A protein surface that mixes charged and nonpolar groups poses a problem of compensation: covering its hydrocarbon is favorable, but each polar group that loses water in the process needs a new partner. The site considered here, a helix and a neighboring strand of a BON domain-containing protein, presented such a mixture to a nanobody.

Target sequence: MVFKPQRFHDEKPVVELEHDNQESLETAVARQLAISQGIDASRISVTASGTTIFLSGSLLDEGEIDRAIEIVLAVPGVEKITHDLQVG

Starting nanobody sequence: EVQLVESGGGVVQPGGSLRLSCAASGFKTGGAMLYWYRQAAGIERELIASIIAGDRLEYVDSVKGRFTISRDNSENTMYLQMNSLRAEDTGLYYCAAPEQLTTTEYQLYWGQGTLVTVSS

This is the structural model for those sequences.
């Protein structure tokens, strides 16, 4: 019995492939924090578990904590945030 | 018991307009951050328009100049005015709002979605 090999894979558009496989939720959140104005994200750690994001680390003040929450909630796929962010 | 209910979706020709509504209950839209997302078939939900802190409005580039987010706090309702619609705007449109559950926890609430179909 001889089966011809078939490349049974999804003939996705290039754009869809880039979206589907380009970036984890954790990486997308970290990138968005890094490029956003209004915070210094250099001391923040991001961990994702499913659609929940955990943020830890430190920020300059309480306003930056609020700003970080705004940024993360705007990232597609995020449904919940928990954090242990400190001021200082 | 936050509820968000979208309405106003439908079938429209390219170049047409639609106005989506998102009626909120269980919280006041005044002072809240409010979001519109859309989801086309086969891709993840994407944020397209938002009202954020200080009543600042933000849009993704693909809808800038064509879509306008707004709210009417007396009706506790958010809107998305969509003009110059294109086929790629077809999808399920969701409104969303964050709720702070504790000092360290936030949950994003979603409506059920309203379908927009742009076809010739």
């Amino acid at each position: 019995m001889v089966f011809k090999p078939q490349r049974f894979h999804d003939e996705k558009p290039v754009v869809e492939l880039e979206h589907d496989n380009q970036e984890s939720l954790e990486t997308a959140v970290a990138r968005q924090l890094a490029i956003s104005q209004g915070i210094d994200a250099s001391r923040i750690s991001v961990t994702a578990s499913g659609t929940t994001i955990f943020l830890s680390g430190s920020l300059l003040d309480e306003g930056e904590i609020d700003r970080a929450i705004e940024i993360v909630l705007a990232v597609p796929g995020v449904e919940k945030i928990t954090h242990d962010l400190q001021v200082g | 018991e936050v509820q968000l209910v979208e309405s106003g979706g439908g079938v429209v020709q390219p170049g047409g307009s639609l106005r989506l509504s998102c009626a909120a209950s269980g919280f006041k839209t005044g002072g809240a951050m409010l979001y519109w997302y859309r989801q086309a078939a086969g891709i993840e939900r994407e944020l397209i328009a938002s009202i954020i802190a200080g009543d600042r409005l933000e849009y993704v580039d693909s809808v800038k100049g064509r879509f306008t987010i707004s709210r009417d706090n007396s009706e506790n309702t958010m809107y998305l005015q969509m003009n110059s619609l294109r086929a790629e705007d077809t999808g399920l449109y969701y409104c969303a709002a964050p709720e702070q559950l504790t000092t360290t926890e936030y949950q994003l609430y979603w409506g059920q979605g309203t379908l927009v179909t742009v076809s010739s």

All structures and outcomes described here were computed, by predicting each complex and assessing its interface, and none was measured. Each mutant was made from the current lead and compared with it. Residues are numbered sequentially along each chain, without an antibody numbering scheme.

## Mutant 1: P98V/E105T

The CDR3 changes P98V/E105T gave a better predicted binder, which became the current lead. The starting nanobody had no reliable placement on the target, whereas V98 now lay against L73 of the target helix, and T105 rested on target K80 and hydrogen-bonded to T82. Both new residues are β-branched and favor an extended backbone, which may have suited the target strand, although their contributions were not separated.

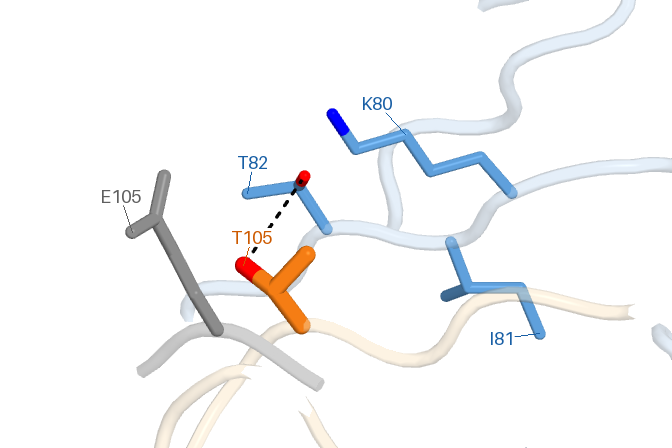
E105T beside target K80, I81 and T82, with the old side chain in gray, the new one in orange and target residues in blue. Each close-up shows one of several predicted models, with close polar atoms joined by dashes; the discussion ignores those that don't recur across predictions.

## Mutant 2: V98F/T104L

With V98F/T104L in CDR3, the modelled interaction became much weaker. In the current lead, V98 met target L73, while T104 lay against target H83 and shared a main-chain hydrogen bond with it. The mutant could not be placed with confidence. Phenylalanine may have been too bulky beside the helix, or leucine less suited to the strand pairing.

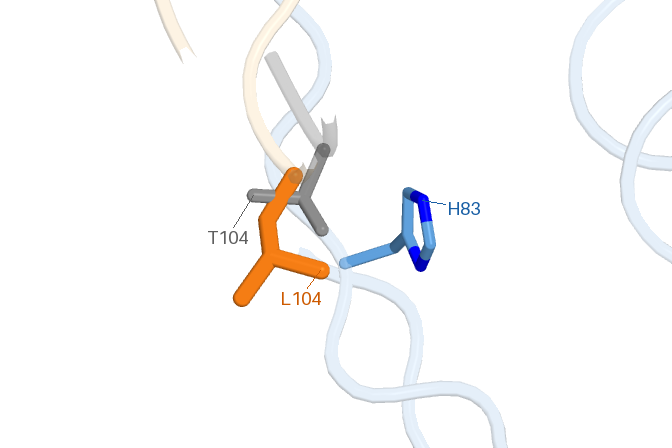
T104L shown with target H83.

## Mutant 3: Y35F/R56T

Combining Y35F in CDR1 with R56T in CDR2 produced a far poorer predicted binder, with no dependable binding geometry. The changes removed a hydroxyl group and a positive charge, but neither original residue had a persistent target contact in the current lead, so the contacts did not explain the loss.

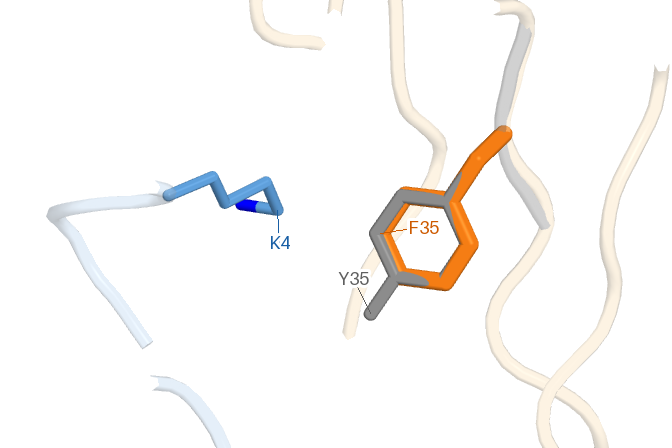
Y35F, with the mutant laid onto the pose of the current lead and target K4 drawn.

## Mutant 4: T105N

The single CDR3 change T105N greatly weakened the modelled interaction. Threonine had both contacted target K80 and hydrogen-bonded to T82, and with asparagine no convincing complex was predicted. Asparagine can also form hydrogen bonds, so the likelier deficit was the loss of threonine's methyl group and strand-favoring shape.

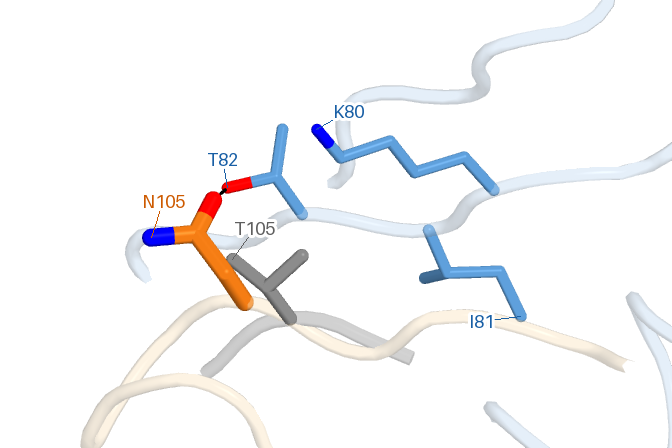
T105N alongside target K80, I81 and T82.

## Mutant 5: Y35Q/L108N

Y35Q/L108N, in CDR1 and CDR3, was a poorer predicted binder. Position 35 had no stable target contact before or after. N108 kept leucine's packing and main-chain hydrogen bond with target E79 and also reached L73, while the nanobody shifted. An amide beside the nonpolar L73 may have been costly to desolvate, though either change could have been responsible.

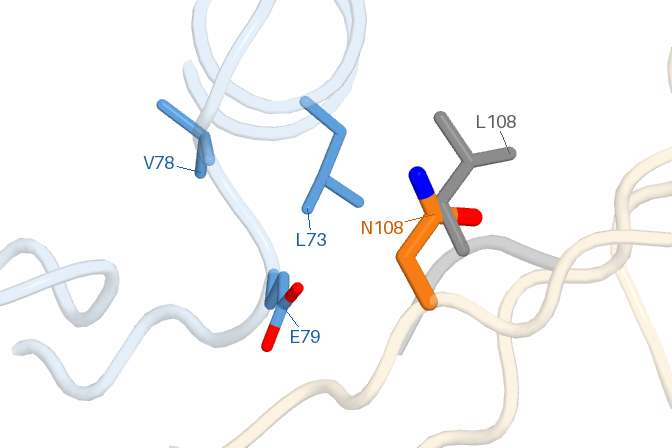
L108N among target L73, V78 and E79.

## Mutant 6: T103V

T103V in CDR3 left the modelled interaction essentially unchanged, and the current lead was kept. Threonine and valine, which are similar in shape, both only grazed target H83. Although the nanobody moved on the target, the hydroxyl at this peripheral position appeared to contribute little.

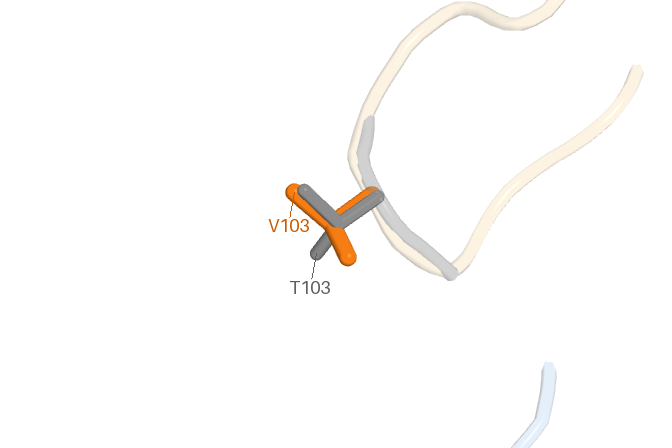
T103V, with no target residue near enough to be drawn.

## Mutant 7: Y106L

A far poorer predicted binder resulted from Y106L in CDR3. The tyrosine had linked both parts of the site, lying against I69 of the target helix while its backbone hydrogen-bonded to that of I81 in the strand. With leucine, the nanobody's placement became uncertain. Leucine offers the same backbone groups, which suggested that the reach or flat surface of the ring mattered.

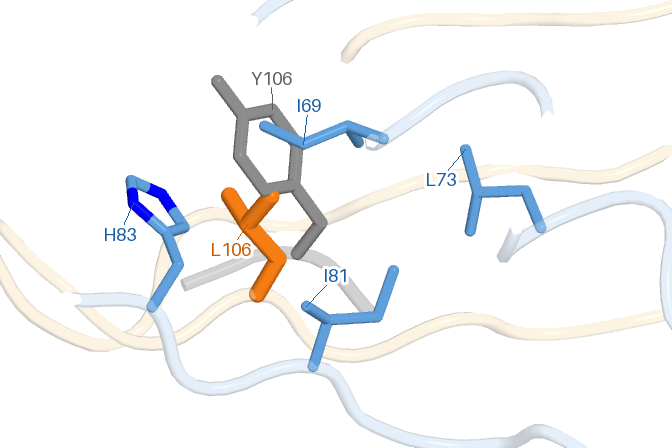
Y106L shown with target I69, L73, I81 and H83.

## Mutant 8: T104S/T105N

The adjacent CDR3 changes T104S/T105N made the modelled interaction much weaker. The two threonines had engaged target H83, T82 and K80, and no reliable arrangement survived the removal of both β-branched side chains. T105N had been similarly damaging alone, so the effect of serine could not be judged.

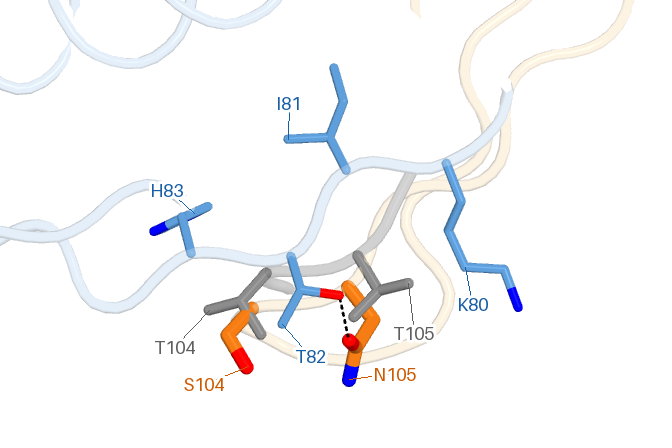
T104S/T105N next to target K80, I81, T82 and H83.

## Mutant 9: A53F

The CDR2 change A53F strengthened the modelled interaction and was carried forward. Alanine had made no lasting contact, whereas phenylalanine reached D66 on the target helix, and the nanobody's position shifted. Although aspartate is charged, a ring can cover its methylene group and the adjoining helix surface, and this added coverage probably explained the gain.

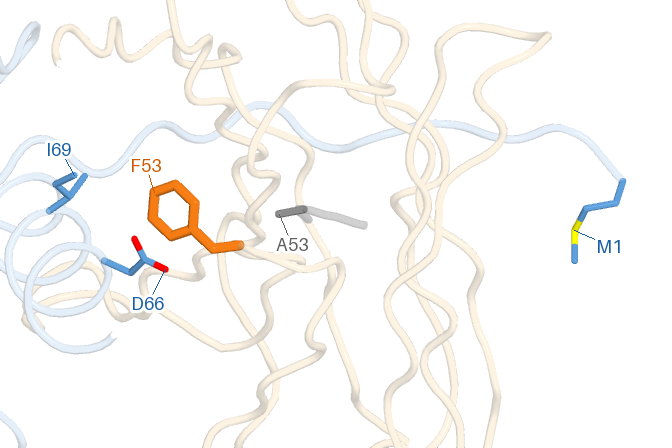
A53F with target M1, D66 and I69.

## Mutant 10: I52L

I52L, also in CDR2, yielded a far better predicted binder and became the current lead. Both isomers lay against target E70, but with leucine the backbone of neighboring F53 gained a hydrogen bond to E70. Moving the side-chain branch away from the backbone may have let the loop settle against the helix. The gain came despite a potentially repulsive approach of binder R56 to target R67.

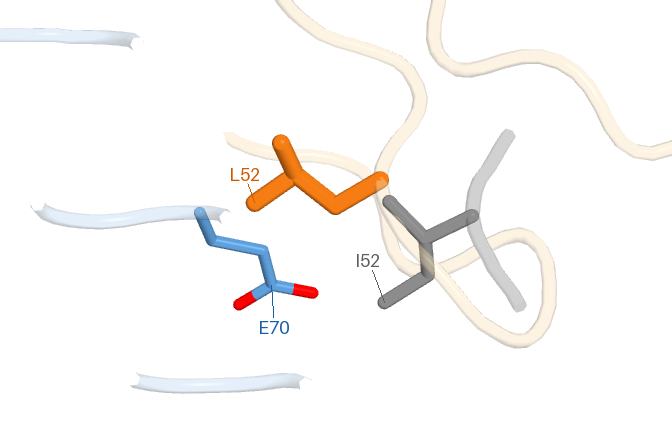
I52L beside target E70.

## Mutant 11: M33A/T103R

After M33A/T103R, in CDR1 and CDR3, the modelled interaction was much weaker. Alanine lost methionine's contact with target E70, while arginine, like threonine, only brushed H83. The nanobody shifted, bringing its Y35 and Y37 onto target L73 and its L47 onto E70, but its L52 left E70 and its F53 left D66 and I69. Methionine may have helped hold CDR2 against the helix, although an effect of arginine could not be excluded.

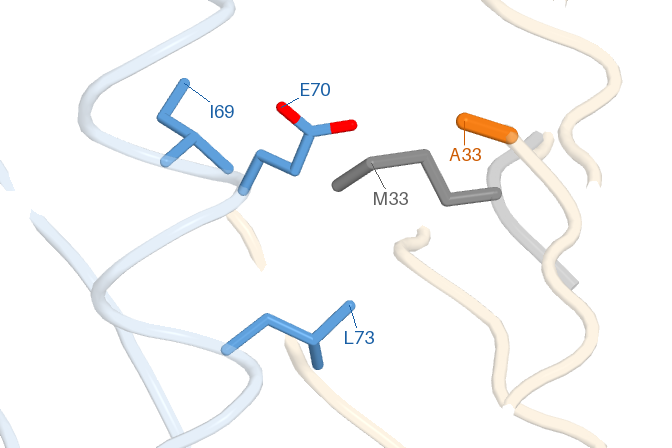
M33A shown with target I69, E70 and L73.

## Mutant 12: Y106T

Y106T in CDR3 made the nanobody a far poorer predicted binder. Tyrosine's contact with target I69 and main-chain bond to I81 gave way to a complex with no well-defined geometry. Since neither nonpolar leucine nor strand-favoring threonine had replaced it successfully, the position seemed to need a large aromatic side chain.

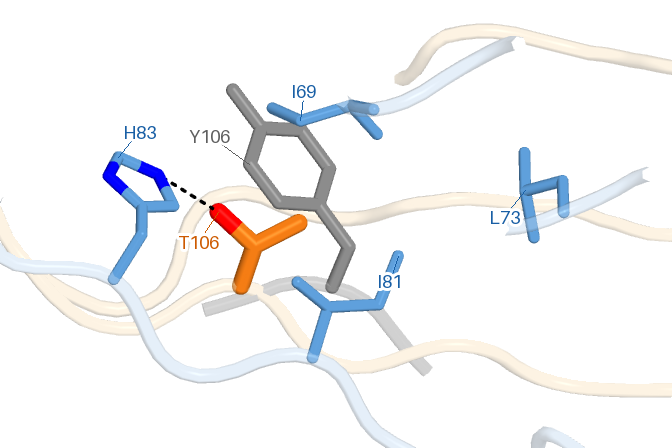
Y106T among target I69, L73, I81 and H83.

## Mutant 13: L52Y

With L52Y in CDR2, the modelled interaction weakened. Tyrosine still lay against target E70, but binder F53 lost both its packing and its backbone hydrogen bond to that residue. As with isoleucine, the side chain at position 52 appeared to act through its neighbor, the larger ring perhaps holding the loop away from the helix.

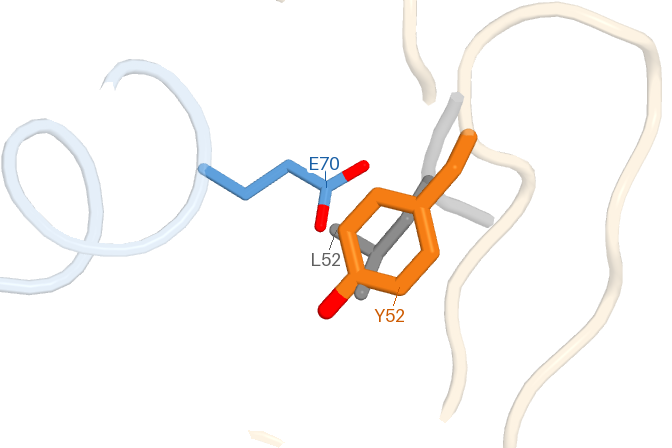
L52Y next to target E70.

## Mutant 14: F53I/T103L/T104V/T105N

F53I/T103L/T104V/T105N, spanning CDR2 and CDR3, was a much poorer predicted binder. In the current lead, F53 covered target D66, I69 and E70 and hydrogen-bonded to E70, whereas isoleucine retained only the D66 contact. L103 remained marginal, and V104 preserved the packing and main-chain bond with target H83. N105 still hydrogen-bonded to target T82 and now rested on it, but no longer on K80. The losses at 53 and 105 were plausible causes, though their shares were unresolved.

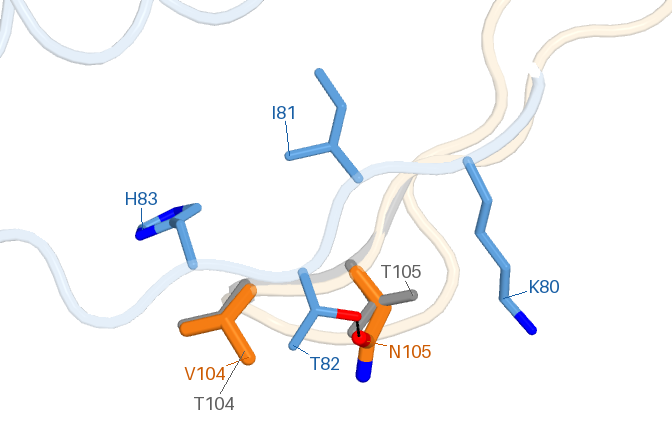
T104V/T105N alongside target K80, I81, T82 and H83.

## Mutant 15: L108N

On its own, the CDR3 change L108N greatly weakened the modelled interaction. Asparagine kept leucine's contacts with target E79, added packing against L73, and hydrogen-bonded to the backbones of L73 and V78. The contacts alone therefore did not explain the result. The new bonds may have failed to repay the cost of removing water from the amide, which would also fit Y35Q/L108N.

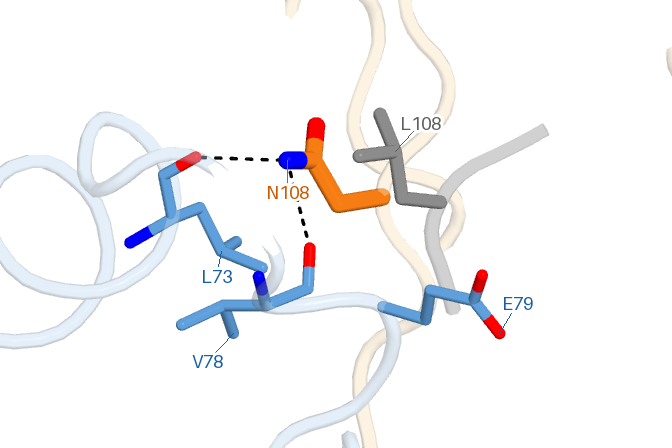
L108N shown with target L73, V78 and E79.

## Mutant 16: G31M/Y35W/T103L/Q107E

G31M/Y35W/T103L/Q107E, spanning CDR1 and CDR3, was a better predicted binder, and all four changes were kept. Y35 had only skimmed target L73, whereas the larger tryptophan covered the nonpolar pair L73 and A74. E107 stayed against target K80 and traded glutamine's hydrogen bond to the E79 backbone for a salt bridge with K80. Position 31 still lacked a consistent contact, and 103 remained at the fringe of target H83. Binder T105 and Y106 also gained packing against target T82 and I81, respectively. Nonpolar coverage and charge pairing were both reasonable explanations, but no change was isolated.

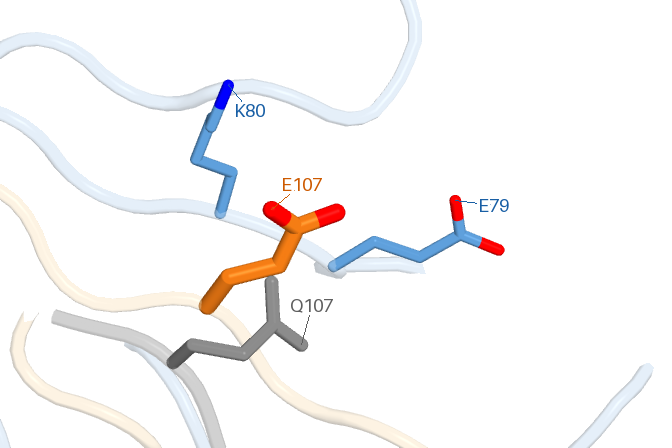
Q107E beside target E79 and K80.

## The resulting interface

The best design overall carried G31M/Y35W/I52L/A53F/P98V/T103L/E105T/Q107E. It was a far better predicted binder than the starting nanobody, and its interface was modelled with confidence.

Final nanobody sequence: EVQLVESGGGVVQPGGSLRLSCAASGFKTGMAMLWWYRQAAGIERELIASILFGDRLEYVDSVKGRFTISRDNSENTMYLQMNSLRAEDTGLYYCAAVEQLTLTTYELYWGQGTLVTVSS

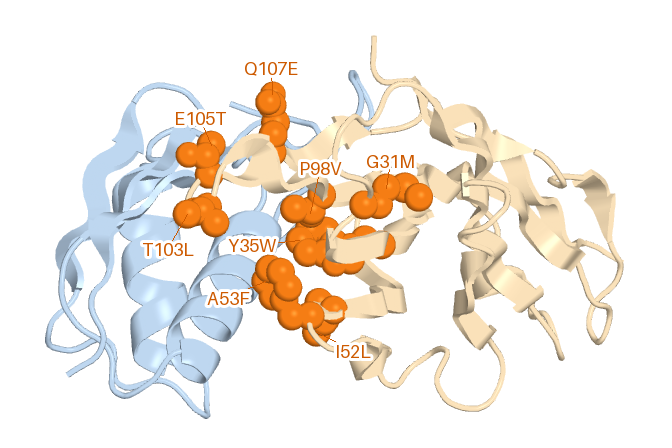
The whole final complex, with the target in pale blue, the nanobody in pale orange and side chains that differ from the start as orange spheres.

Along the target strand, the predictions favored an extended CDR3 whose backbone at 104, 106 and 108 paired with target H83, I81 and E79. The preferred side chains were threonine at 105, against target K80 and T82, tyrosine at 106, bridging I69 and I81, and leucine at 108, against E79. Glutamate at 107 complemented target K80, although it was only tested alongside other changes.

On the target helix, the predictions favored leucine at binder position 52 and phenylalanine at 53, which together covered D66, I69 and E70 and allowed a backbone hydrogen bond to E70. In the final model, that glutamate also lay against binder M33 and formed a salt bridge with R56. The nonpolar V98 and W35 covered target L73, with W35 extending to A74, but the evidence for positions 33, 35, 56 and 98 came only from combined changes.

The predictions disfavored smaller, nonaromatic residues at 106, asparagine at 105 or 108 even where it formed hydrogen bonds, and isoleucine or tyrosine at 52. Overall, they favored a binder that met the target strand with backbone hydrogen bonds and covered the helix with closely fitting, largely nonpolar side chains.